# Side-chain changes in a nanobody against a Flavobacteriales lipocalin-like protein

The target is a lipocalin-like domain-containing protein from Flavobacteriales.

Target sequence: MKKILMMSLGVFALMSCSNDDENENAVSIVGTWKESKIVIYNGTNNAVLDTELPDDCDKKNTYEFTSNGILNSKIFYTKSDGICEEDGFFSESYTYDPATKKITVAGTTTDVIQLTQNELQIVYDVNDENGDGVDDQVVMFMYR

Starting nanobody, numbered sequentially along the chain: EVQLVESGGGLVQAGGSLRLSCVASGIKYYSLIQAWYRQPPGNERDWVATIGLLVIGYADSVKGRFTVSRDNAKNTLYLQMNSLEPEDTATYYCWDRDRKIWGQGTLVTVSS

In silico complex, binder last:
């Protein structure tokens, strides 16, 4: 039995679990993210079906995950005449569970494939109704 | 190729309700952000509602009366319109942001 480290009022700490090198440094989702791309994967073989890059207007969008569980989204769109206008601002509750990698936004839960210091990948599943029985995946790639 | 087809428009009395549908057709269609727009007779196309994985929102003129929703299994976007007013008369269009495509529109006429 090795030492138990204290993190608070001298009850215990876990700074130096002997021979264990694990740390509690989890990358946080909190921050402001921007879209880098959307990739669509074939559910049967994971091949890339399509990659969509943001246009100049989409590049202005921001998605801010706050530490108190609010997702603030600032959305721009390109009008039919090509002008990037109309600033939509959306606030929704979110939760993220790093143990399960599940994120819930406005009552919809999905998977986070990747969360690093500078990259976030969120899955949006759809059913495949063409009869092969395997859902394709749409993954939003984001950076900060 | 992906096509969007709106349906559910028609003539309705003021105070009534309609539900519009926008069905996406095409192999393996997927979208993260979709919206409803409307074009009143003789006017420009106005934003109505947006829904996506990370967003949902409404124009002030429809808040509390209209509800946007999706059924991903059916690749269908919905607009539930309640408490309709004559000012809601317009051609309603669905918009797919990720594909940059519009539907052909469905006409809603609200009579007093």

Every structure and effect described here is a computed prediction, and none rests on a binding measurement.

## 1. Positions 55 and 57

The first mutant changes V to L at position 55 and G to I at position 57, both in the nanobody's CDR2, and is predicted to weaken binding greatly. In the starting design, which serves as the baseline, V55 rests against target I75 and F90, while G57 only grazes F90. The mutant cannot be placed reliably on the target. Added bulk near F90 may be responsible, but the two changes cannot be separated.

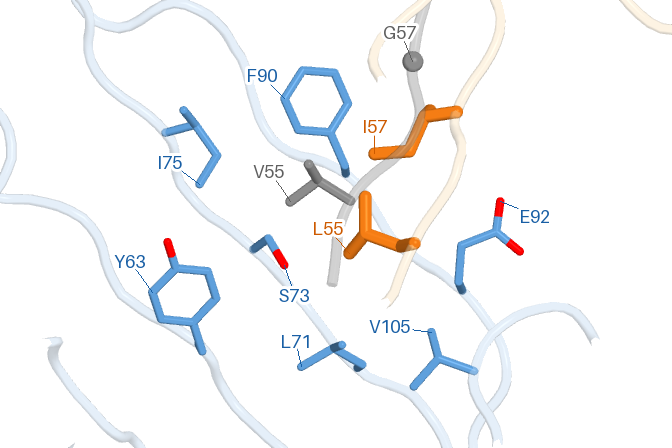
V to L at position 55 and G to I at position 57 near target I75, F90 and E92, with old side chains gray, new ones orange and target residues blue. Throughout, dashed lines are the polar contacts of just the one model drawn; only those that persist from model to model count as bonds in the text.

## 2. Positions 57 and 97

Changing G to Y at position 57 and R to L at position 97 is expected to reduce affinity sharply. R97, in CDR3, forms a salt bridge with target D58 that leucine cannot make, and tyrosine puts a large ring where the baseline has no side chain. With no dependable model of the complex, either change could be at fault.

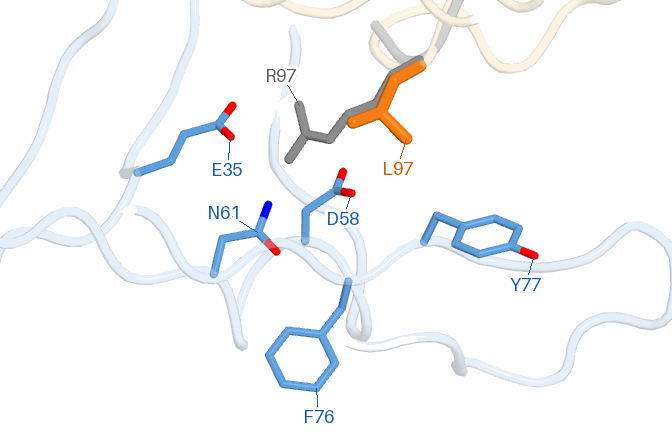
R to L at position 97 near target D58, F76 and Y77, with the mutant laid onto the baseline pose.

## 3. Position 56

A single change in CDR2, I to P at position 56, is predicted to weaken binding severely. I56 lies against target E92, whereas the proline mutant has no well-defined binding mode. Proline restricts the backbone and removes an amide hydrogen, so it plausibly distorts the stretch that carries the neighbouring hydrophobic residues, L53 to V55.

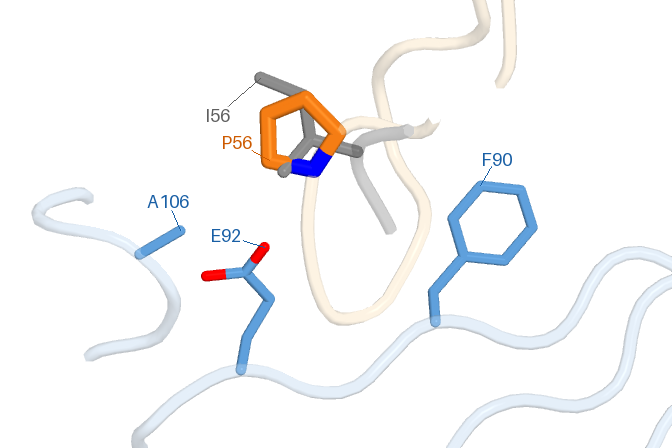
I to P at position 56 near target F90, E92 and A106, with the mutant laid onto the baseline pose.

## 4. Positions 30 and 50

Replacing Y with F at position 30 and T with N at position 50 is expected to reduce affinity by a wide margin. In the baseline, Y30 of CDR1 touches target V138 and T50 of CDR2 touches target F90. One change removes a hydroxyl, and the other sets a polar amide beside an aromatic ring. The resulting complex is too uncertain to show which matters.

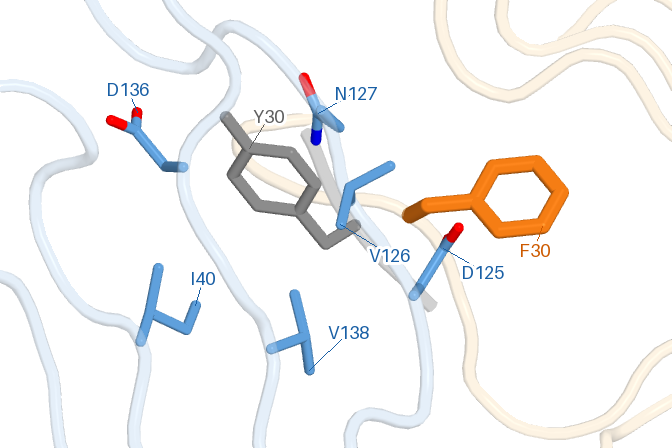
Y to F at position 30 near target I40, N127 and V138.

## 5. Positions 31 and 100

Together, S to A at position 31 and K to T at position 100 are predicted to strengthen binding. In CDR1, S31 makes only marginal contact with target Y124, whereas A31 hydrogen bonds to it through its backbone. In CDR3, K100 gives up salt bridges to target D55 and D58, and T100 merely brushes target T78.

Elsewhere, binder L53, W95 and R97 gain contacts with target M140, Y77 and I75, respectively. A better overall seating may outweigh the lost charge pairs, although neither change can take sole credit. This mutant becomes the baseline.

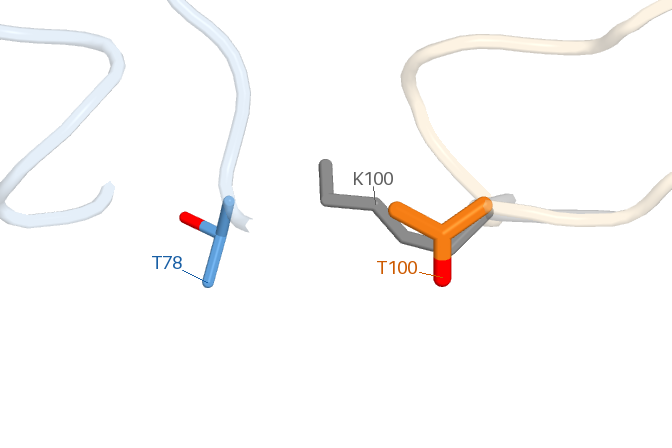
K to T at position 100 beside target T78, with the previous binder laid onto the new pose.

## 6. Position 56

The change from I to L at position 56 is expected to enhance affinity. Leucine keeps the contact with target E92 and also reaches target A106. It branches farther from the backbone than isoleucine, which may suit this patch while avoiding the constraint that proline imposes. The predicted gain comes despite lost contacts between binder L53 and target M140 and between binder R97 and target Y77. L56 joins A31 and T100 in the baseline.

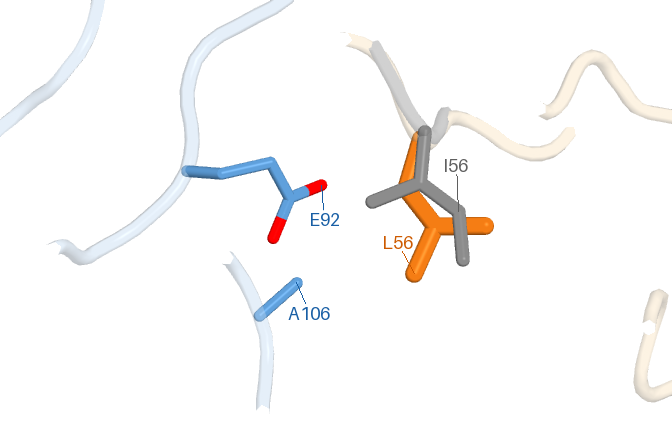
I to L at position 56 beside target E92 and A106.

## 7. Positions 30 and 57

Changing Y to W at position 30 and G to R at position 57 is predicted to weaken binding drastically. In the current baseline, Y30 sits among target I38, I40, E52, Y124, E129 and V138, and hydrogen bonds to E52. Tryptophan is larger and lacks the hydroxyl, while arginine brings length and charge to the edge of target F90. No trustworthy pose emerges to distinguish these effects, and the baseline stands.

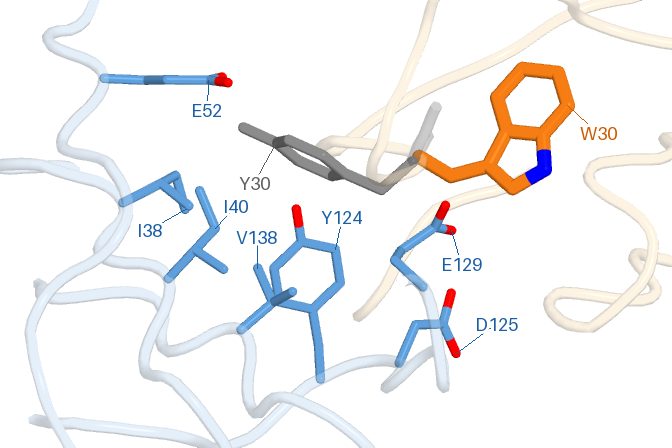
Y to W at position 30 among target I38, I40, E52, Y124 and V138.

## 8. Positions 32 and 53

Exchanging L for I at both position 32 and position 53 is expected to reduce affinity. I32, in CDR1, keeps the contacts with target I38 and Y124 and adds a backbone hydrogen bond to Y124. I53, in CDR2, stays against Y124 but trades target I122 for T110. Branching next to the backbone may fit this strand surface less well, though the contacts do not establish a cause. Both leucines remain.

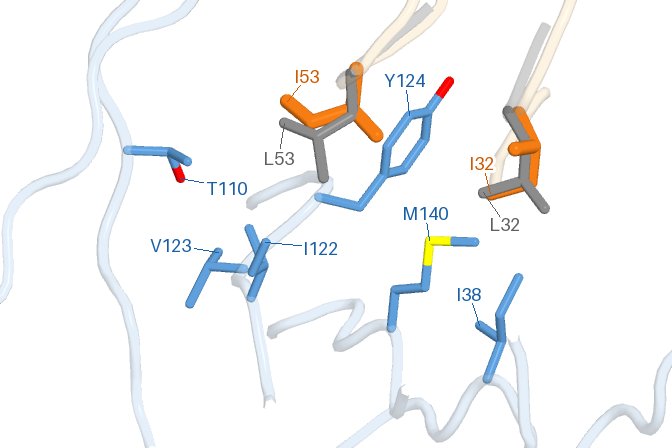
L to I at positions 32 and 53 near target I38, T110, I122 and Y124.

## 9. Position 29

Y to R at position 29, in CDR1, is predicted to weaken binding. The tyrosine lightly touches target N127 and E129, while the arginine hydrogen bonds to the backbone of target D128. Binder K28 also gains a salt bridge with target E52, and binder L53 regains target M140. These apparent gains do not explain the outcome, and the baseline keeps Y29.

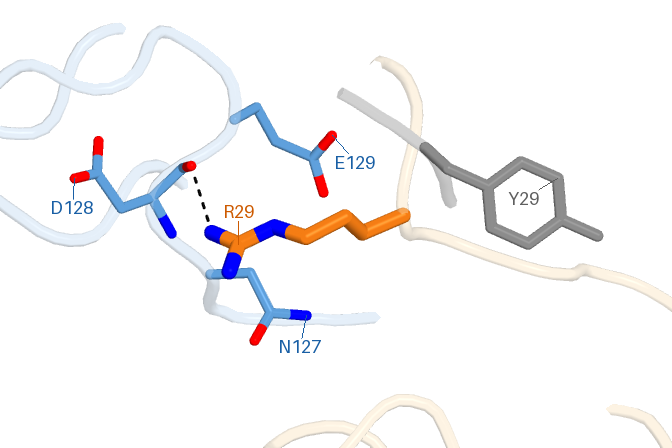
Y to R at position 29 near target N127, D128 and E129.

## 10. Position 50

Substituting L for T at position 50 is expected to reduce affinity. Both side chains lie against target F90, and the mutant adds contacts from binder V55 to target S73 and from binder R97 to target Y77. The contacts offer no clear explanation, but greater hydrophobicity alone appears insufficient here. The compact threonine stays.

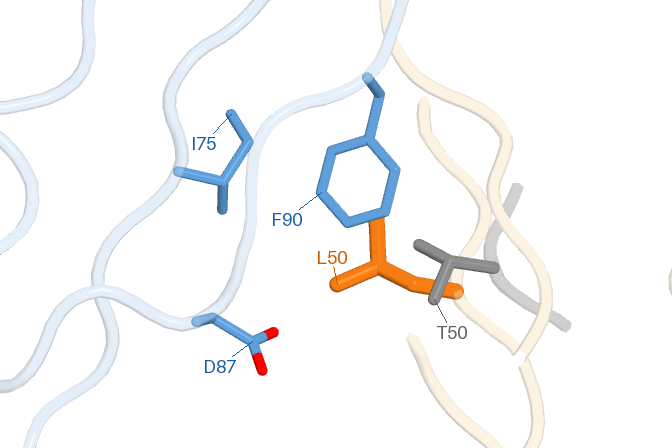
T to L at position 50 near target I75, D87 and F90.

## 11. Position 32

On its own, L to I at position 32 is predicted to weaken binding. Isoleucine meets the same target residues as leucine, I38 and Y124, so the difference probably lies in side-chain shape or backbone preference. This change could account for the decline in mutant 8, leaving the effect of I53 unresolved.

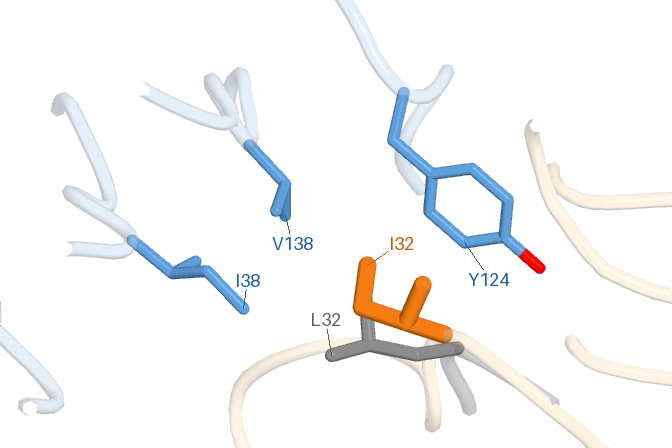
L to I at position 32 near target I38, Y124 and V138.

## 12. Position 32

Changing L to Q at position 32 is expected to reduce affinity. Glutamine stays against target Y124 and gains a backbone hydrogen bond to it, but loses target I38. Binder R97 meanwhile regains target Y77. A polar amide is probably a poor match for this greasy surface. Taken with the isoleucine result, this suggests that both the hydrophobicity and the shape of L32 matter, and it is retained.

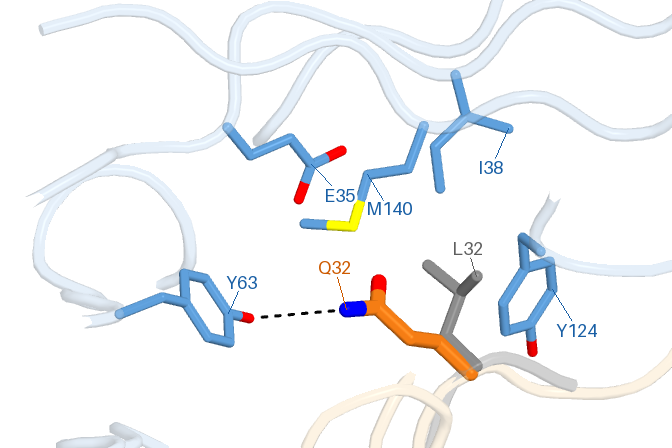
L to Q at position 32 near target I38, Y124 and M140.

## 13. Position 57

G to R at position 57, made alone, is predicted to weaken binding profoundly. Glycine just skims target F90, and with arginine the binder's placement becomes unreliable. This change is sufficient to explain the outcome of mutant 7, which therefore says little about W30. Isoleucine and tyrosine at 57 also appear in mutants with large predicted losses, suggesting that the site either lacks room or needs glycine's backbone flexibility.

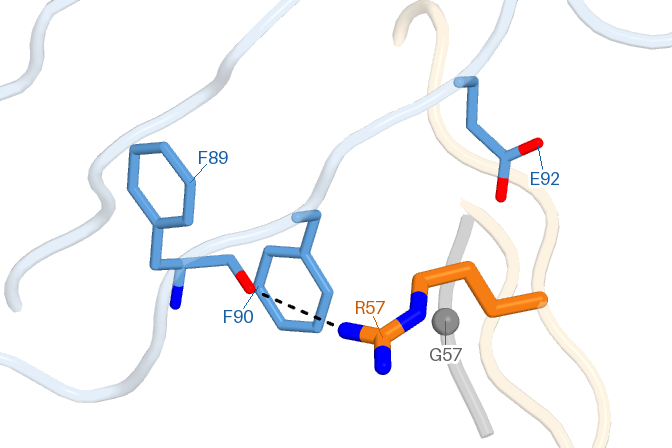
G to R at position 57 near target F89, F90 and E92.

## 14. Positions 30, 56, 57 and 100

This mutant combines Y to F at position 30, L to I at position 56, G to R at position 57 and T to V at position 100, and is expected to reduce affinity heavily. F30 lacks the hydroxyl that could bond to target E52, I56 reverses an earlier predicted gain, and V100 removes a hydroxyl near target T78. No credible complex is obtained. Since R57 alone has that effect, the other changes cannot be judged, and none is kept.

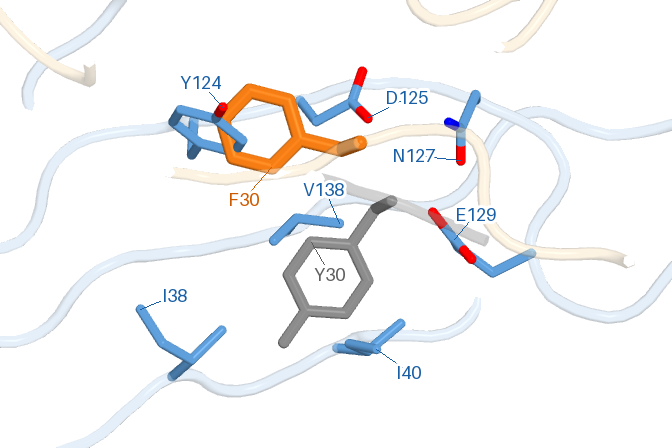
Y to F at position 30 near target I38, I40, Y124 and V138, with the mutant laid onto the baseline pose.

## 15. Positions 31 and 97

A to G at position 31, paired with R to F at position 97, is predicted to weaken binding. G31 loses the backbone hydrogen bond to target Y124. F97 keeps target I75 and adds Y77 and D87, but forfeits arginine's salt bridge to D58 and its hydrogen bond to the F76 backbone.

Binder L53 and L54 gain target M140 and F65, respectively, while binder Y30 loses target V138. The extra nonpolar contact may not repay the lost polar bonds, though the two changes are not tested apart. The baseline is unchanged.

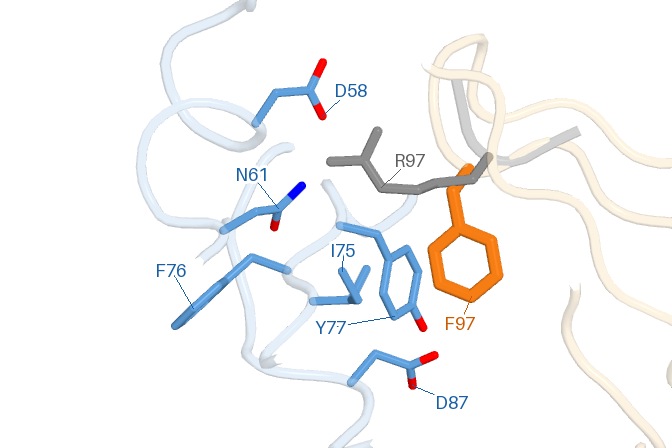
R to F at position 97 near target D58, I75, F76, Y77 and D87.

## 16. Positions 30, 31, 53 and 54

Changing Y to I at position 30, A to L at position 31, and L to V at positions 53 and 54 is expected to reduce affinity markedly. In the baseline, Y30 and A31 hydrogen bond to target E52 and Y124, respectively, and L53 contacts target I122 and Y124. L54 nestles among target Y63, L71 and M142, with its backbone bonded to S73.

The shorter valines may not reach these partners, and L31 may crowd Y124. The mutant's pose is unresolved, so these remain conjectures, and the baseline holds.

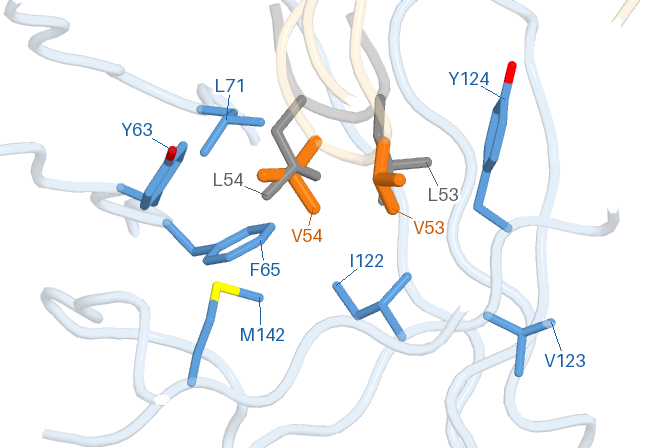
L to V at positions 53 and 54 near target Y63, L71, I122, Y124 and M142.

## 17. Positions 29, 30, 97 and 100

The combination of Y to R at position 29, Y to G at position 30, R to H at position 97 and T to N at position 100 is predicted to strengthen binding. R29 occupies much of the site Y30 vacates, lying against target I38, I40 and V138 and forming a salt bridge with E52. G30 hydrogen bonds to target Y124 through its backbone. Arginine at 29 is unfavourable in mutant 9, so it may need the room or flexibility that G30 provides.

H97 loses the salt bridge to target D58 but keeps I75 and the bond to the F76 backbone, and adds Y77. N100 turns a faint contact with target T78 into a hydrogen bond to its backbone. Binder L32 and L53 both gain target M140. The benefit cannot be assigned to any one change, and all four are carried forward.

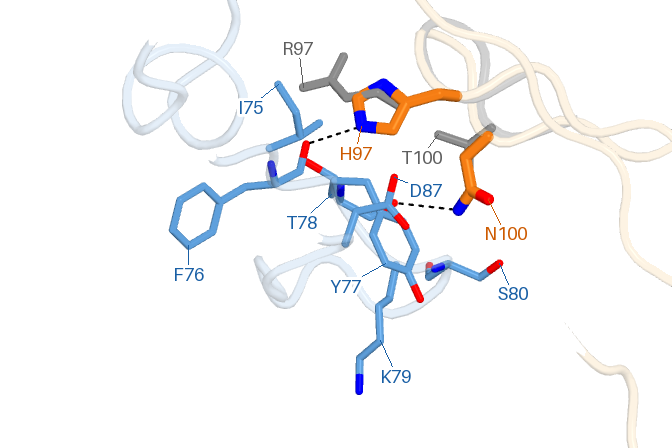
R to H at position 97 and T to N at position 100 near target I75, F76, Y77 and T78.

## The resulting design and what the target favours

Mutant 17 is the best design overall. It differs from the start by R29, G30, A31, L56, H97 and N100, has a confidently modelled interface, and is predicted to bind far more strongly.

Final sequence: EVQLVESGGGLVQAGGSLRLSCVASGIKRGALIQAWYRQPPGNERDWVATIGLLVLGYADSVKGRFTVSRDNAKNTLYLQMNSLEPEDTATYYCWDHDRNIWGQGTLVTVSS

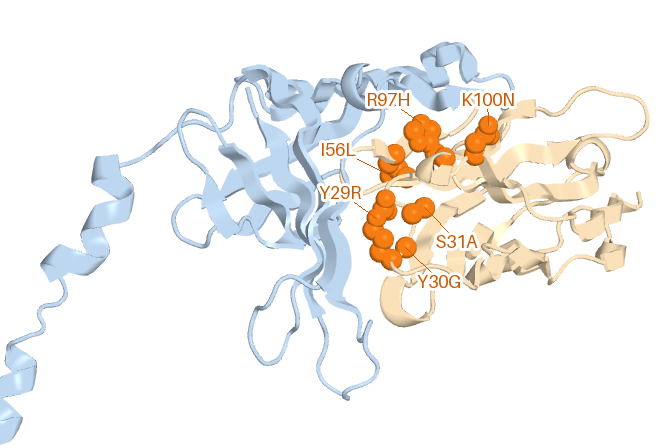
The final complex, with the target pale blue, the binder pale orange and side chains that differ from the start as orange spheres.

The predictions favour a hydrophobic CDR2 laid against the target's strands. Binder L53 meets target I122, Y124 and M140, L54 meets Y63, L71 and M142, and L56 meets E92 and A106. Binder W47, T50 and V55 gather around target F90, with glycine retained at 57.

In CDR1, they favour small residues at 30 and 31 and leucine at 32, all bonding to target Y124 through their backbones, while framework R70 also engages that tyrosine. Basic K28 and R29 pair with target D50 and E52, although R29 is favoured only in the combination that includes G30.

In CDR3, the preferred design sets the rings of W95 and H97 against target Y77, and uses H97 and N100 to hydrogen bond to the backbone of target F76 and T78. The original salt bridges to target D55 and D58 appear dispensable.

The predictions argue most strongly against proline at binder position 56 and arginine, or probably any bulky residue, at 57. They also disfavour isoleucine or glutamine at 32 and leucine at 50.